# Minibinder substitutions against a Breznakia glucose-specific IIA component

The binder covers a surface on the PTS system glucose-specific IIA component from Breznakia, where strands and loops present methionines, a phenylalanine and histidines, flanked by short helices and charged side chains. Nothing here has been made or assayed; structures and outcomes alike are computed.

Target sequence: MLFKRSQKNEIYAPVDGIYVKQELINDPTYATTIMGVGCGVRPANNIVKSPVDGEIMMVFPTGHAVGLKRKDGVEILIHIGIDTVNLQGKGFTTLVKQGDKVNVGAELVRFDQEIIKQNDLDPTVIVIFTNTNGHEITLHNESESITTRDVIADVK

Starting binder, 74 residues: SIEEKIEKLIKHFEKKIRKAKDEEKDESVINPLFTELELFIFMVARKAAENDDFDEEEIEKAFKKLIELRKEFL

In silico complex, binder last:
Amino acid sequence: MLFKRSQKNEIYAPVDGIYVKQELINDPTYATTIMGVGCGVRPANNIVKSPVDGEIMMVFPTGHAVGLKRKDGVEILIHIGIDTVNLQGKGFTTLVKQGDKVNVGAELVRFDQEIIKQNDLDPTVIVIFTNTNGHEITLHNESESITTRDVIADVK
Amino acid sequence: SIEEKIEKLIKHFEKKIRKAKDEEKDESVINPLFTELELFIFMVARKAAENDDFDEEEIEKAFKKLIELRKEFL
Repeated sequence: MLFKRSQKNEIYAPVDGIYVKQELINDPTYATTIMGVGCGVRPANNIVKSPVDGEIMMVFPTGHAVGLKRKDGVEILIHIGIDTVNLQGKGFTTLVKQGDKVNVGAELVRFDQEIIKQNDLDPTVIVIFTNTNGHEITLHNESESITTRDVIADVK
Repeated sequence: SIEEKIEKLIKHFEKKIRKAKDEEKDESVINPLFTELELFIFMVARKAAENDDFDEEEIEKAFKKLIELRKEFL
């Protein structure tokens, strides 16, 4: 017997680390709501995992950013580091491609945060809700230390 | 609106590009910033098309601005 999977309301952290409030991200592109509401995680490891059940909507050519879309139309950008496009793919290995269906916890990108730091770039992993599709996003920002098993937002 | 988001994105990235130019950074720093801006604009434009909020003239205007900025800085 196969049950139709309903879409979960919970959005998970994309990487283990230290939660960063949106306004504290060191780049106005992400720190303001111009791209959408969101948050960051200062990474403790080197694997970005899917925060949702959904579909890979876009993989940036250099592998430093990935776009995801949920069945309810909510779209999420995961951007690894600040100005990491300047690395032109160095230190990033994408594990998915556009059109792939993923579940929470699926490995999306392996990145080398030491390469990011050696180039004097901020390795903070950024999560932006680029399209809420009419849903209300409630950010959970009470925990400093998080893992990919922790909820960072709810979709209503 | 999509136009407002694109204008703000262009302004933020123009500031980054101008700062890089003032710091005497070369094409290897400036080109990736244009690439990222273009991809962000593409993301916003794709979303607008899906929501039937697409204004083809506004998107065309944005890309013309990008061409002008590339000529100025590259």

Binder helices 1 and 2 form the interface. Each mutant is made from and compared with the template, the best design up to that point.

## F40L

For F40L, predicted binding improves. Binder Phe40, in helix 2, lies against target Thr29, Tyr30, Met35, Phe60, Leu77 and His79. Leu40 keeps only Met35 and Phe60, while binder Met43 and Val44 reach target Met57 and Met35, respectively. The smaller side chain may let the helix settle more comfortably. This mutant becomes the template.

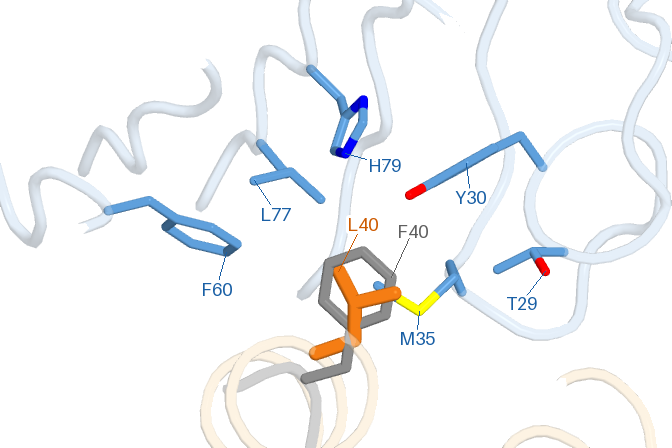
F40L, with the old side chain gray, the new one orange, and target residues including Met35, Phe60 and His79 blue. Here and below, any dashes link polar atoms that lie close in one sampled model; the discussion ignores those that don't recur across predictions.

## K16R and R46F

The computed verdict on K16R with R46F is detrimental. In helix 1, binder Lys16 forms salt bridges with target Asp27 and Asp83; Arg16 keeps Asp27, touches Pro28 and hydrogen bonds to Thr29. In helix 2, Phe46 gives up the arginine's salt bridge to target Glu75 and meets Gln98 instead. Either lost charge pair could matter. The template stands.

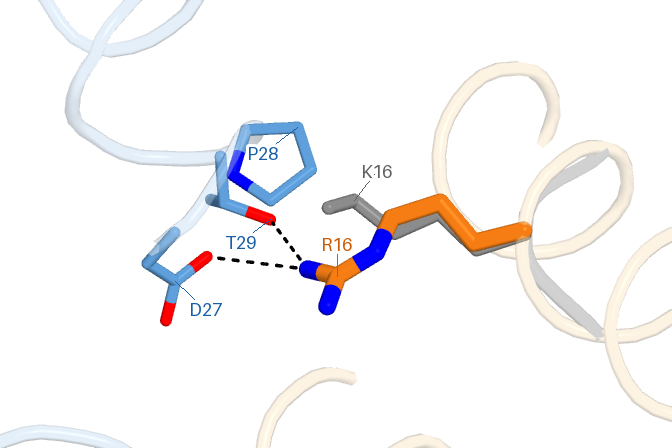
K16R near target Asp27, Pro28 and Thr29, with the old binder superimposed on the new pose.

## L39I

The L39I form is predicted to perform on a par with the template. Binder Ile39 keeps the leucine's contact with target Phe60 and adds Met58, but binder Leu40 loses Phe60 and Phe42 loses Met58. Hydrophobic contact seems merely redistributed along helix 2, and Leu39 stays.

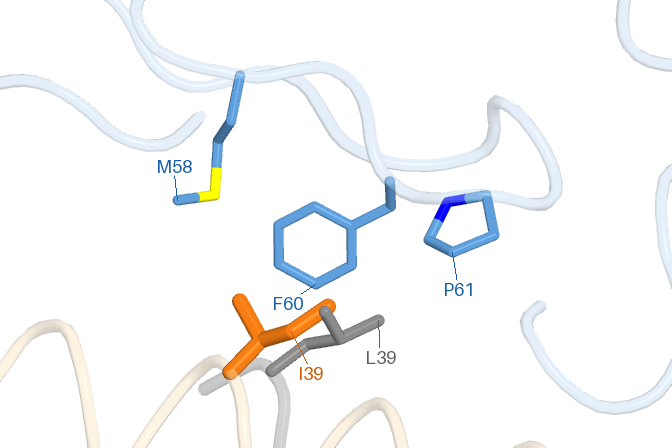
L39I beside target Met58, Phe60 and Pro61.

## P32A and V44I

The mutant carrying P32A and V44I shows improved binding in the model. Binder Pro32 rests against target Val85 and Gln88, whereas Ala32 only grazes Val85. Nearby, binder Ser28 gains a hydrogen bond to target Gln88, and Val29 meets Asn86 and Gln88. Binder Ile44, like the valine, touches target Met35. Removing proline may relax helix 2, or isoleucine may fill its space better. Both substitutions enter the template.

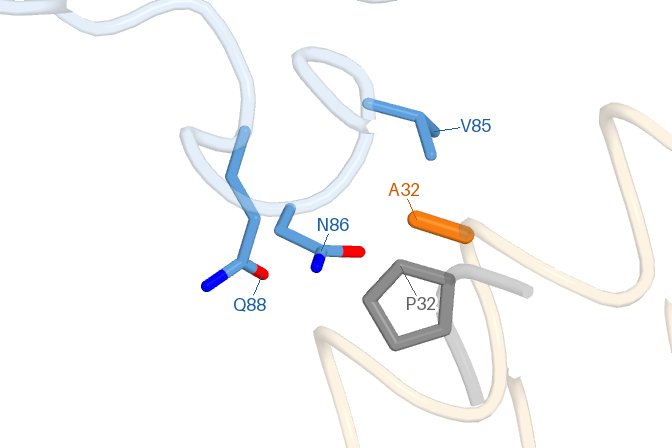
P32A beside target Val85, Asn86 and Gln88.

## K16A and I44V

With K16A and I44V, predicted binding worsens sharply. Binder Ala16 cannot pair with target Asp27 or Asp83, and Val44 slips off target Met35. Binder Ser28 and Val29 also lose their hold around target Gln88. The missing salt bridges are a plausible cause, but the substitutions are not separated here. Neither is kept.

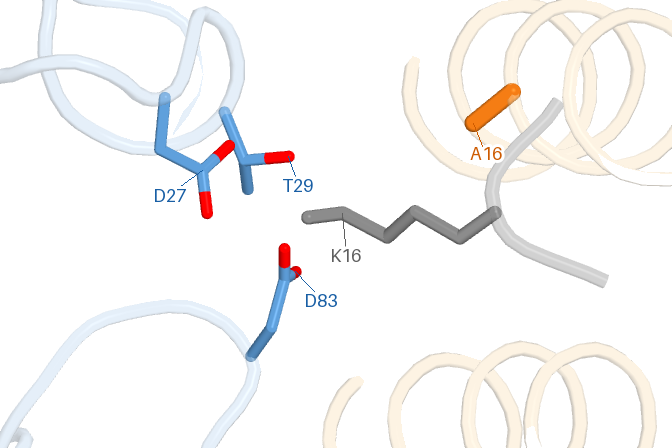
K16A near target Asp27, Thr29 and Asp83.

## K16N

K16N alone is computed to be detrimental. Short, neutral Asn16 loses the salt bridges and just brushes target Asp83. Binder His12 gains hydrogen bonds to target Asp27 and Thr29, which apparently cannot replace a positive charge between the aspartates. Lys16 stays.

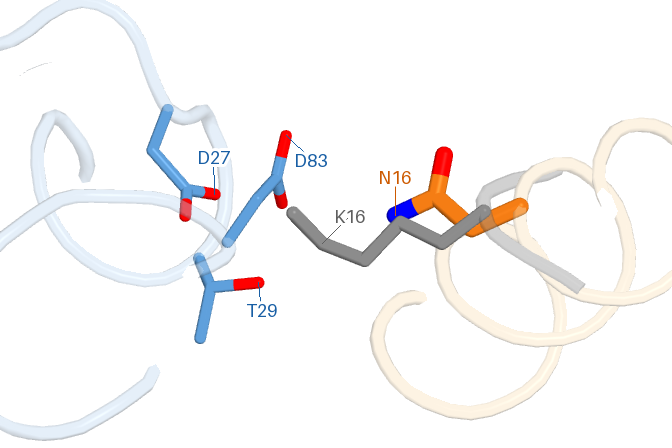
K16N near target Asp27, Thr29 and Asp83.

## H12V

In the model, the H12V form matches the template. In helix 1, binder Val12 leans on target Pro28 as the histidine does, and binder Leu9 picks up target Ile34. The proline contact seems not to need an imidazole ring. The template is unchanged.

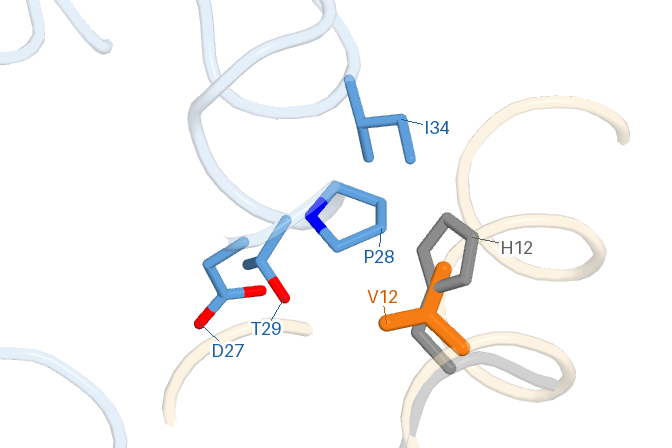
H12V with target Asp27, Pro28, Thr29 and Ile34.

## E36R

The E36R mutant shows greatly reduced predicted binding. Binder Glu36, in helix 2, hydrogen bonds to target His64 and His79 while lying against Phe60 and Val85. With Arg36 the binder adopts a different pose, and the arginine only skims target Thr29 and Ile34. A long, positive side chain that cannot accept hydrogen bonds probably suits the histidine site poorly. Glu36 stays.

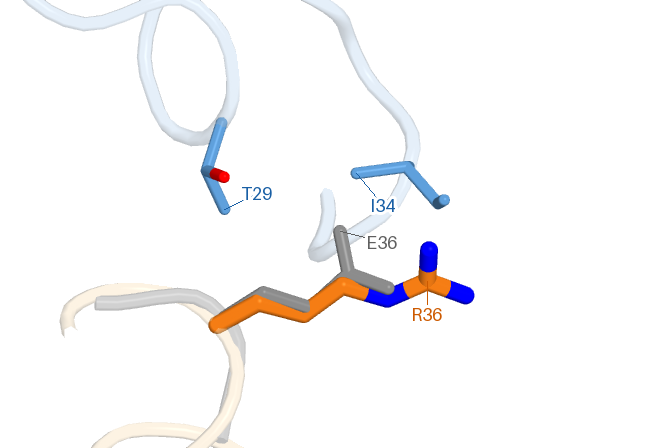
E36R near target Thr29 and Ile34, with the old binder superimposed on the new pose.

## L33I

With L33I, modelled binding improves. Binder Leu33, in helix 2, sits against target Val85, while Ile33 makes only glancing contact with Val85 and Asn86. The contacts do not explain the gain. Ile33 joins the template.

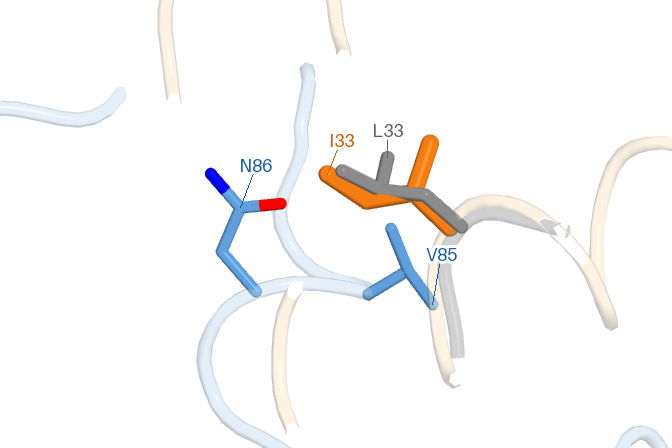
L33I beside target Val85 and Asn86.

## V29A and E36Q

Together, V29A and E36Q are predicted to be inconsequential. Binder Ala29 loses target Asn86 but still touches Gln88, adding a backbone hydrogen bond to it. Binder Gln36 preserves the glutamate's contacts, including the histidine hydrogen bonds, and adds a bond to target Tyr30. Shape and hydrogen bonding may therefore matter more than negative charge here, although Ala29 could mask a cost. Neither is adopted.

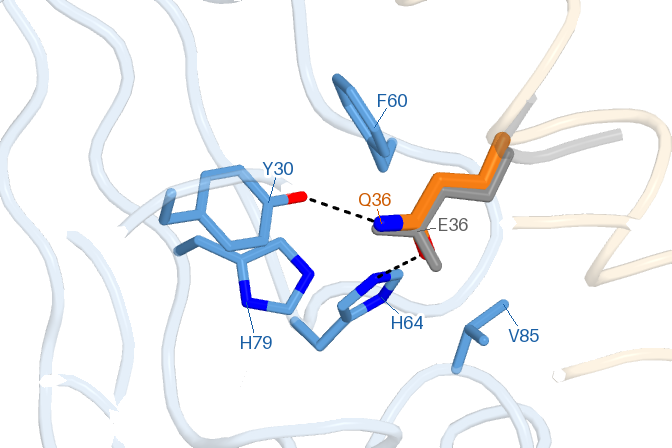
E36Q among target Tyr30, Phe60, His64, His79 and Val85.

## K47E and E50K

The form with K47E and E50K is expected to bind about as well as the template. Late in helix 2, binder Glu47 touches target Asn131 as the lysine does. Binder Glu50 hydrogen bonds to Asn131 but sits near the like-charged target Glu75; Lys50 has no lasting contact. Relieved repulsion may offset the lost bond. The template stands.

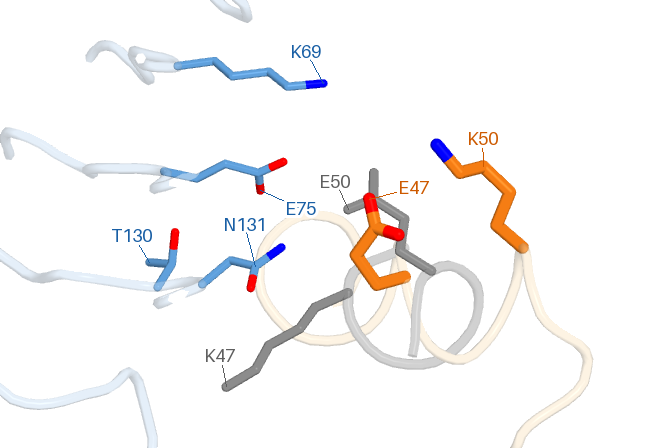
K47E and E50K near target Lys69, Glu75, Thr130 and Asn131.

## R46K and E50Y

The mutant with R46K and E50Y shows unchanged predicted binding. Binder Lys46 keeps the salt bridge to target Glu75 without the arginine's closeness to positive Lys69. Binder Tyr50 avoids the repulsion from Glu75 but trades the hydrogen bond to target Asn131 for a faint touch. These effects may be small or may cancel. Neither substitution is kept.

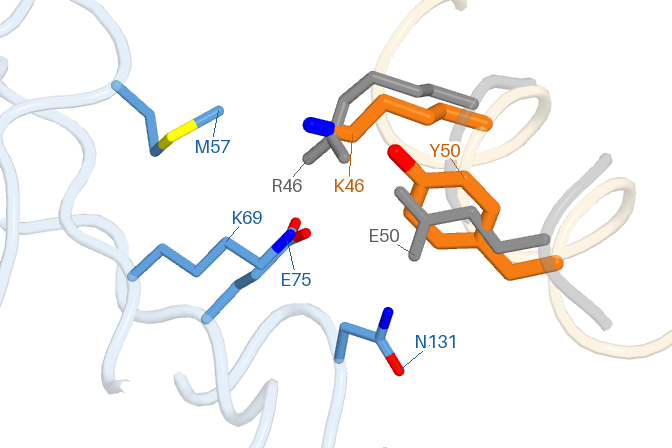
E50Y and R46K near target Met57, Lys69, Glu75 and Asn131.

## H12L

For H12L, computed binding holds. Binder Leu12 rests on target Pro28, as histidine and valine do, suggesting a contact that tolerates varied shapes. His12 stays.

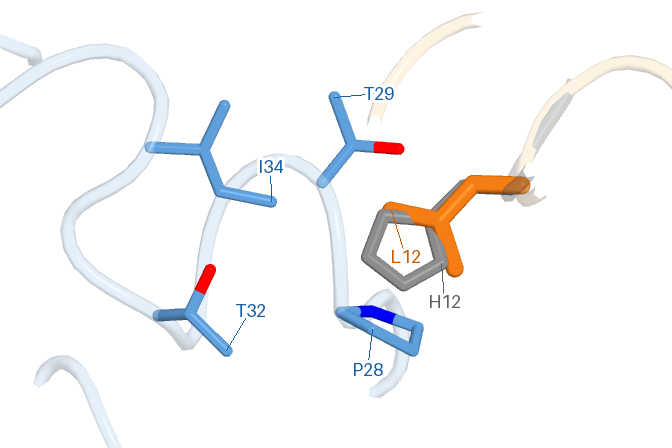
H12L with target Pro28, Thr29, Thr32 and Ile34.

## L9K and A32L

The predicted verdict on L9K with A32L is strongly detrimental. In the template, binder Leu9 lightly touches target Thr29, Ile34 and Met35, and Ala32 grazes target Val85. The mutant cannot be placed reliably on the target, so its contacts are unknown. Lysine may bring charge into a nonpolar area, or leucine may crowd Val85. Both are dropped.

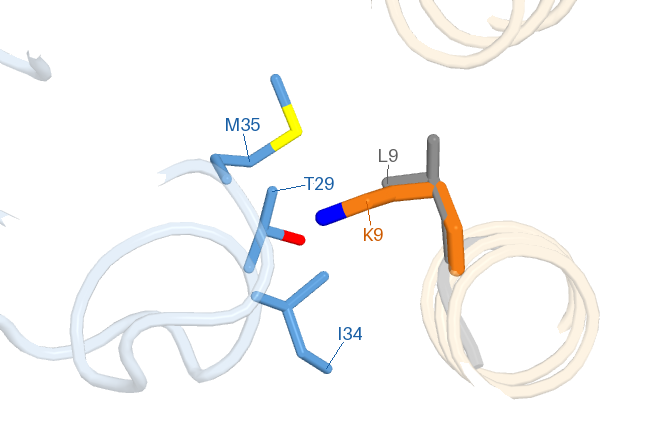
L9K near target Thr29, Ile34 and Met35.

## K19G

The K19G form is modelled as level with the template. Neither lysine nor glycine at this helix 1 position holds a target contact, which probably explains the indifference. Farther away, binder Glu50 loses both its bond to target Asn131 and its closeness to Glu75. Lys19 stays.

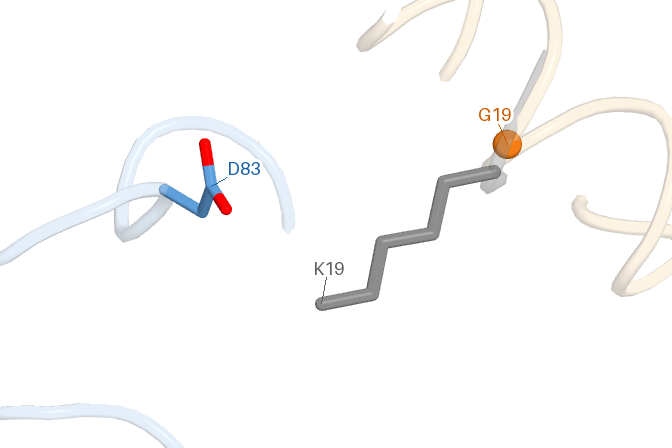
K19G with target Asp83.

## N51S

The N51S mutant shows no real change in predicted binding. Binder position 51, in helix 2, stays clear of the target with either small polar side chain, so there seems little to gain or lose. Asn51 stays.

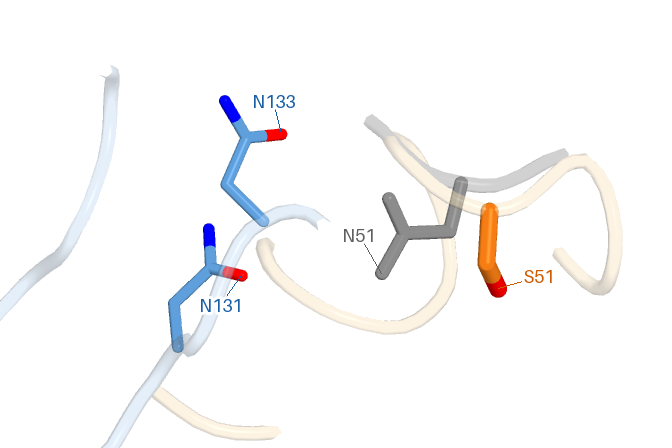
N51S with target Asn131 and Asn133.

## K16Q

With K16Q, predicted binding worsens. Binder Gln16 is longer than asparagine but equally neutral, and makes only fleeting contact with target Asp83, Val85 and Asn86. Losing the salt bridges to Asp27 and Asp83 again seems the likely cost. Lys16 stays.

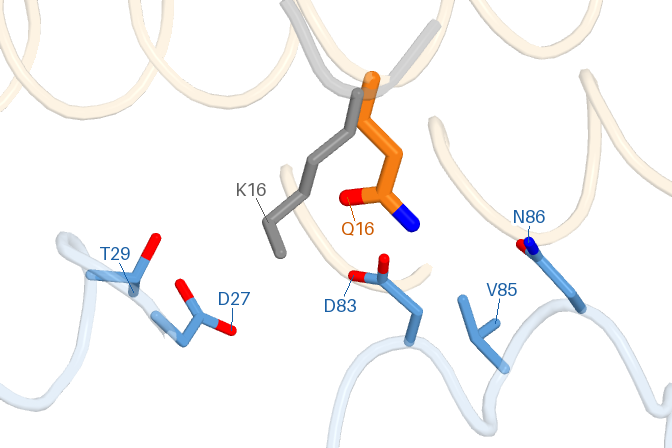
K16Q near target Asp27, Thr29, Asp83, Val85 and Asn86.

## The final design

The best design overall is the L33I mutant, which also carries P32A, F40L and V44I. It is predicted to bind far better than the start, with a confidently modelled interface.

Final binder: SIEEKIEKLIKHFEKKIRKAKDEEKDESVINAIFTELELLIFMIARKAAENDDFDEEEIEKAFKKLIELRKEFL

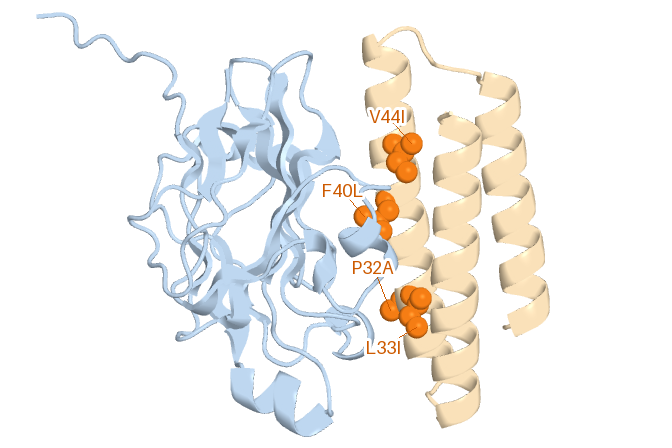
The final complex, with the target pale blue, the binder pale orange and side chains that differ from the start as orange spheres.

## What this target wants

The predictions favor two polar anchors. Binder Lys16 pairs with target Asp27 and Asp83, and every mutant replacing it fares worse, including one with arginine alongside R46F. Binder position 36 needs to hydrogen bond with target His64 and His79, using glutamate or, as seen alongside V29A, glutamine.

Along helix 2, the favored surface is nonpolar. Binder Leu39 and Met43 cover target Met58, Phe60, Leu77 and Thr130, while Leu40 and Ile44 meet Met35. Leucine is preferred to phenylalanine at 40, and isoleucine to leucine at 33. Ala32 and Ile44 help as a pair, accompanied by contacts from binder Ser28 and Val29 to target Gln88.

Binder positions 12, 19, 47, 50 and 51 tolerate the substitutions tried, and either arginine or lysine at 46 pairs with target Glu75. The predictions argue against a neutral residue at 16, arginine at 36, and Lys9 combined with Leu32.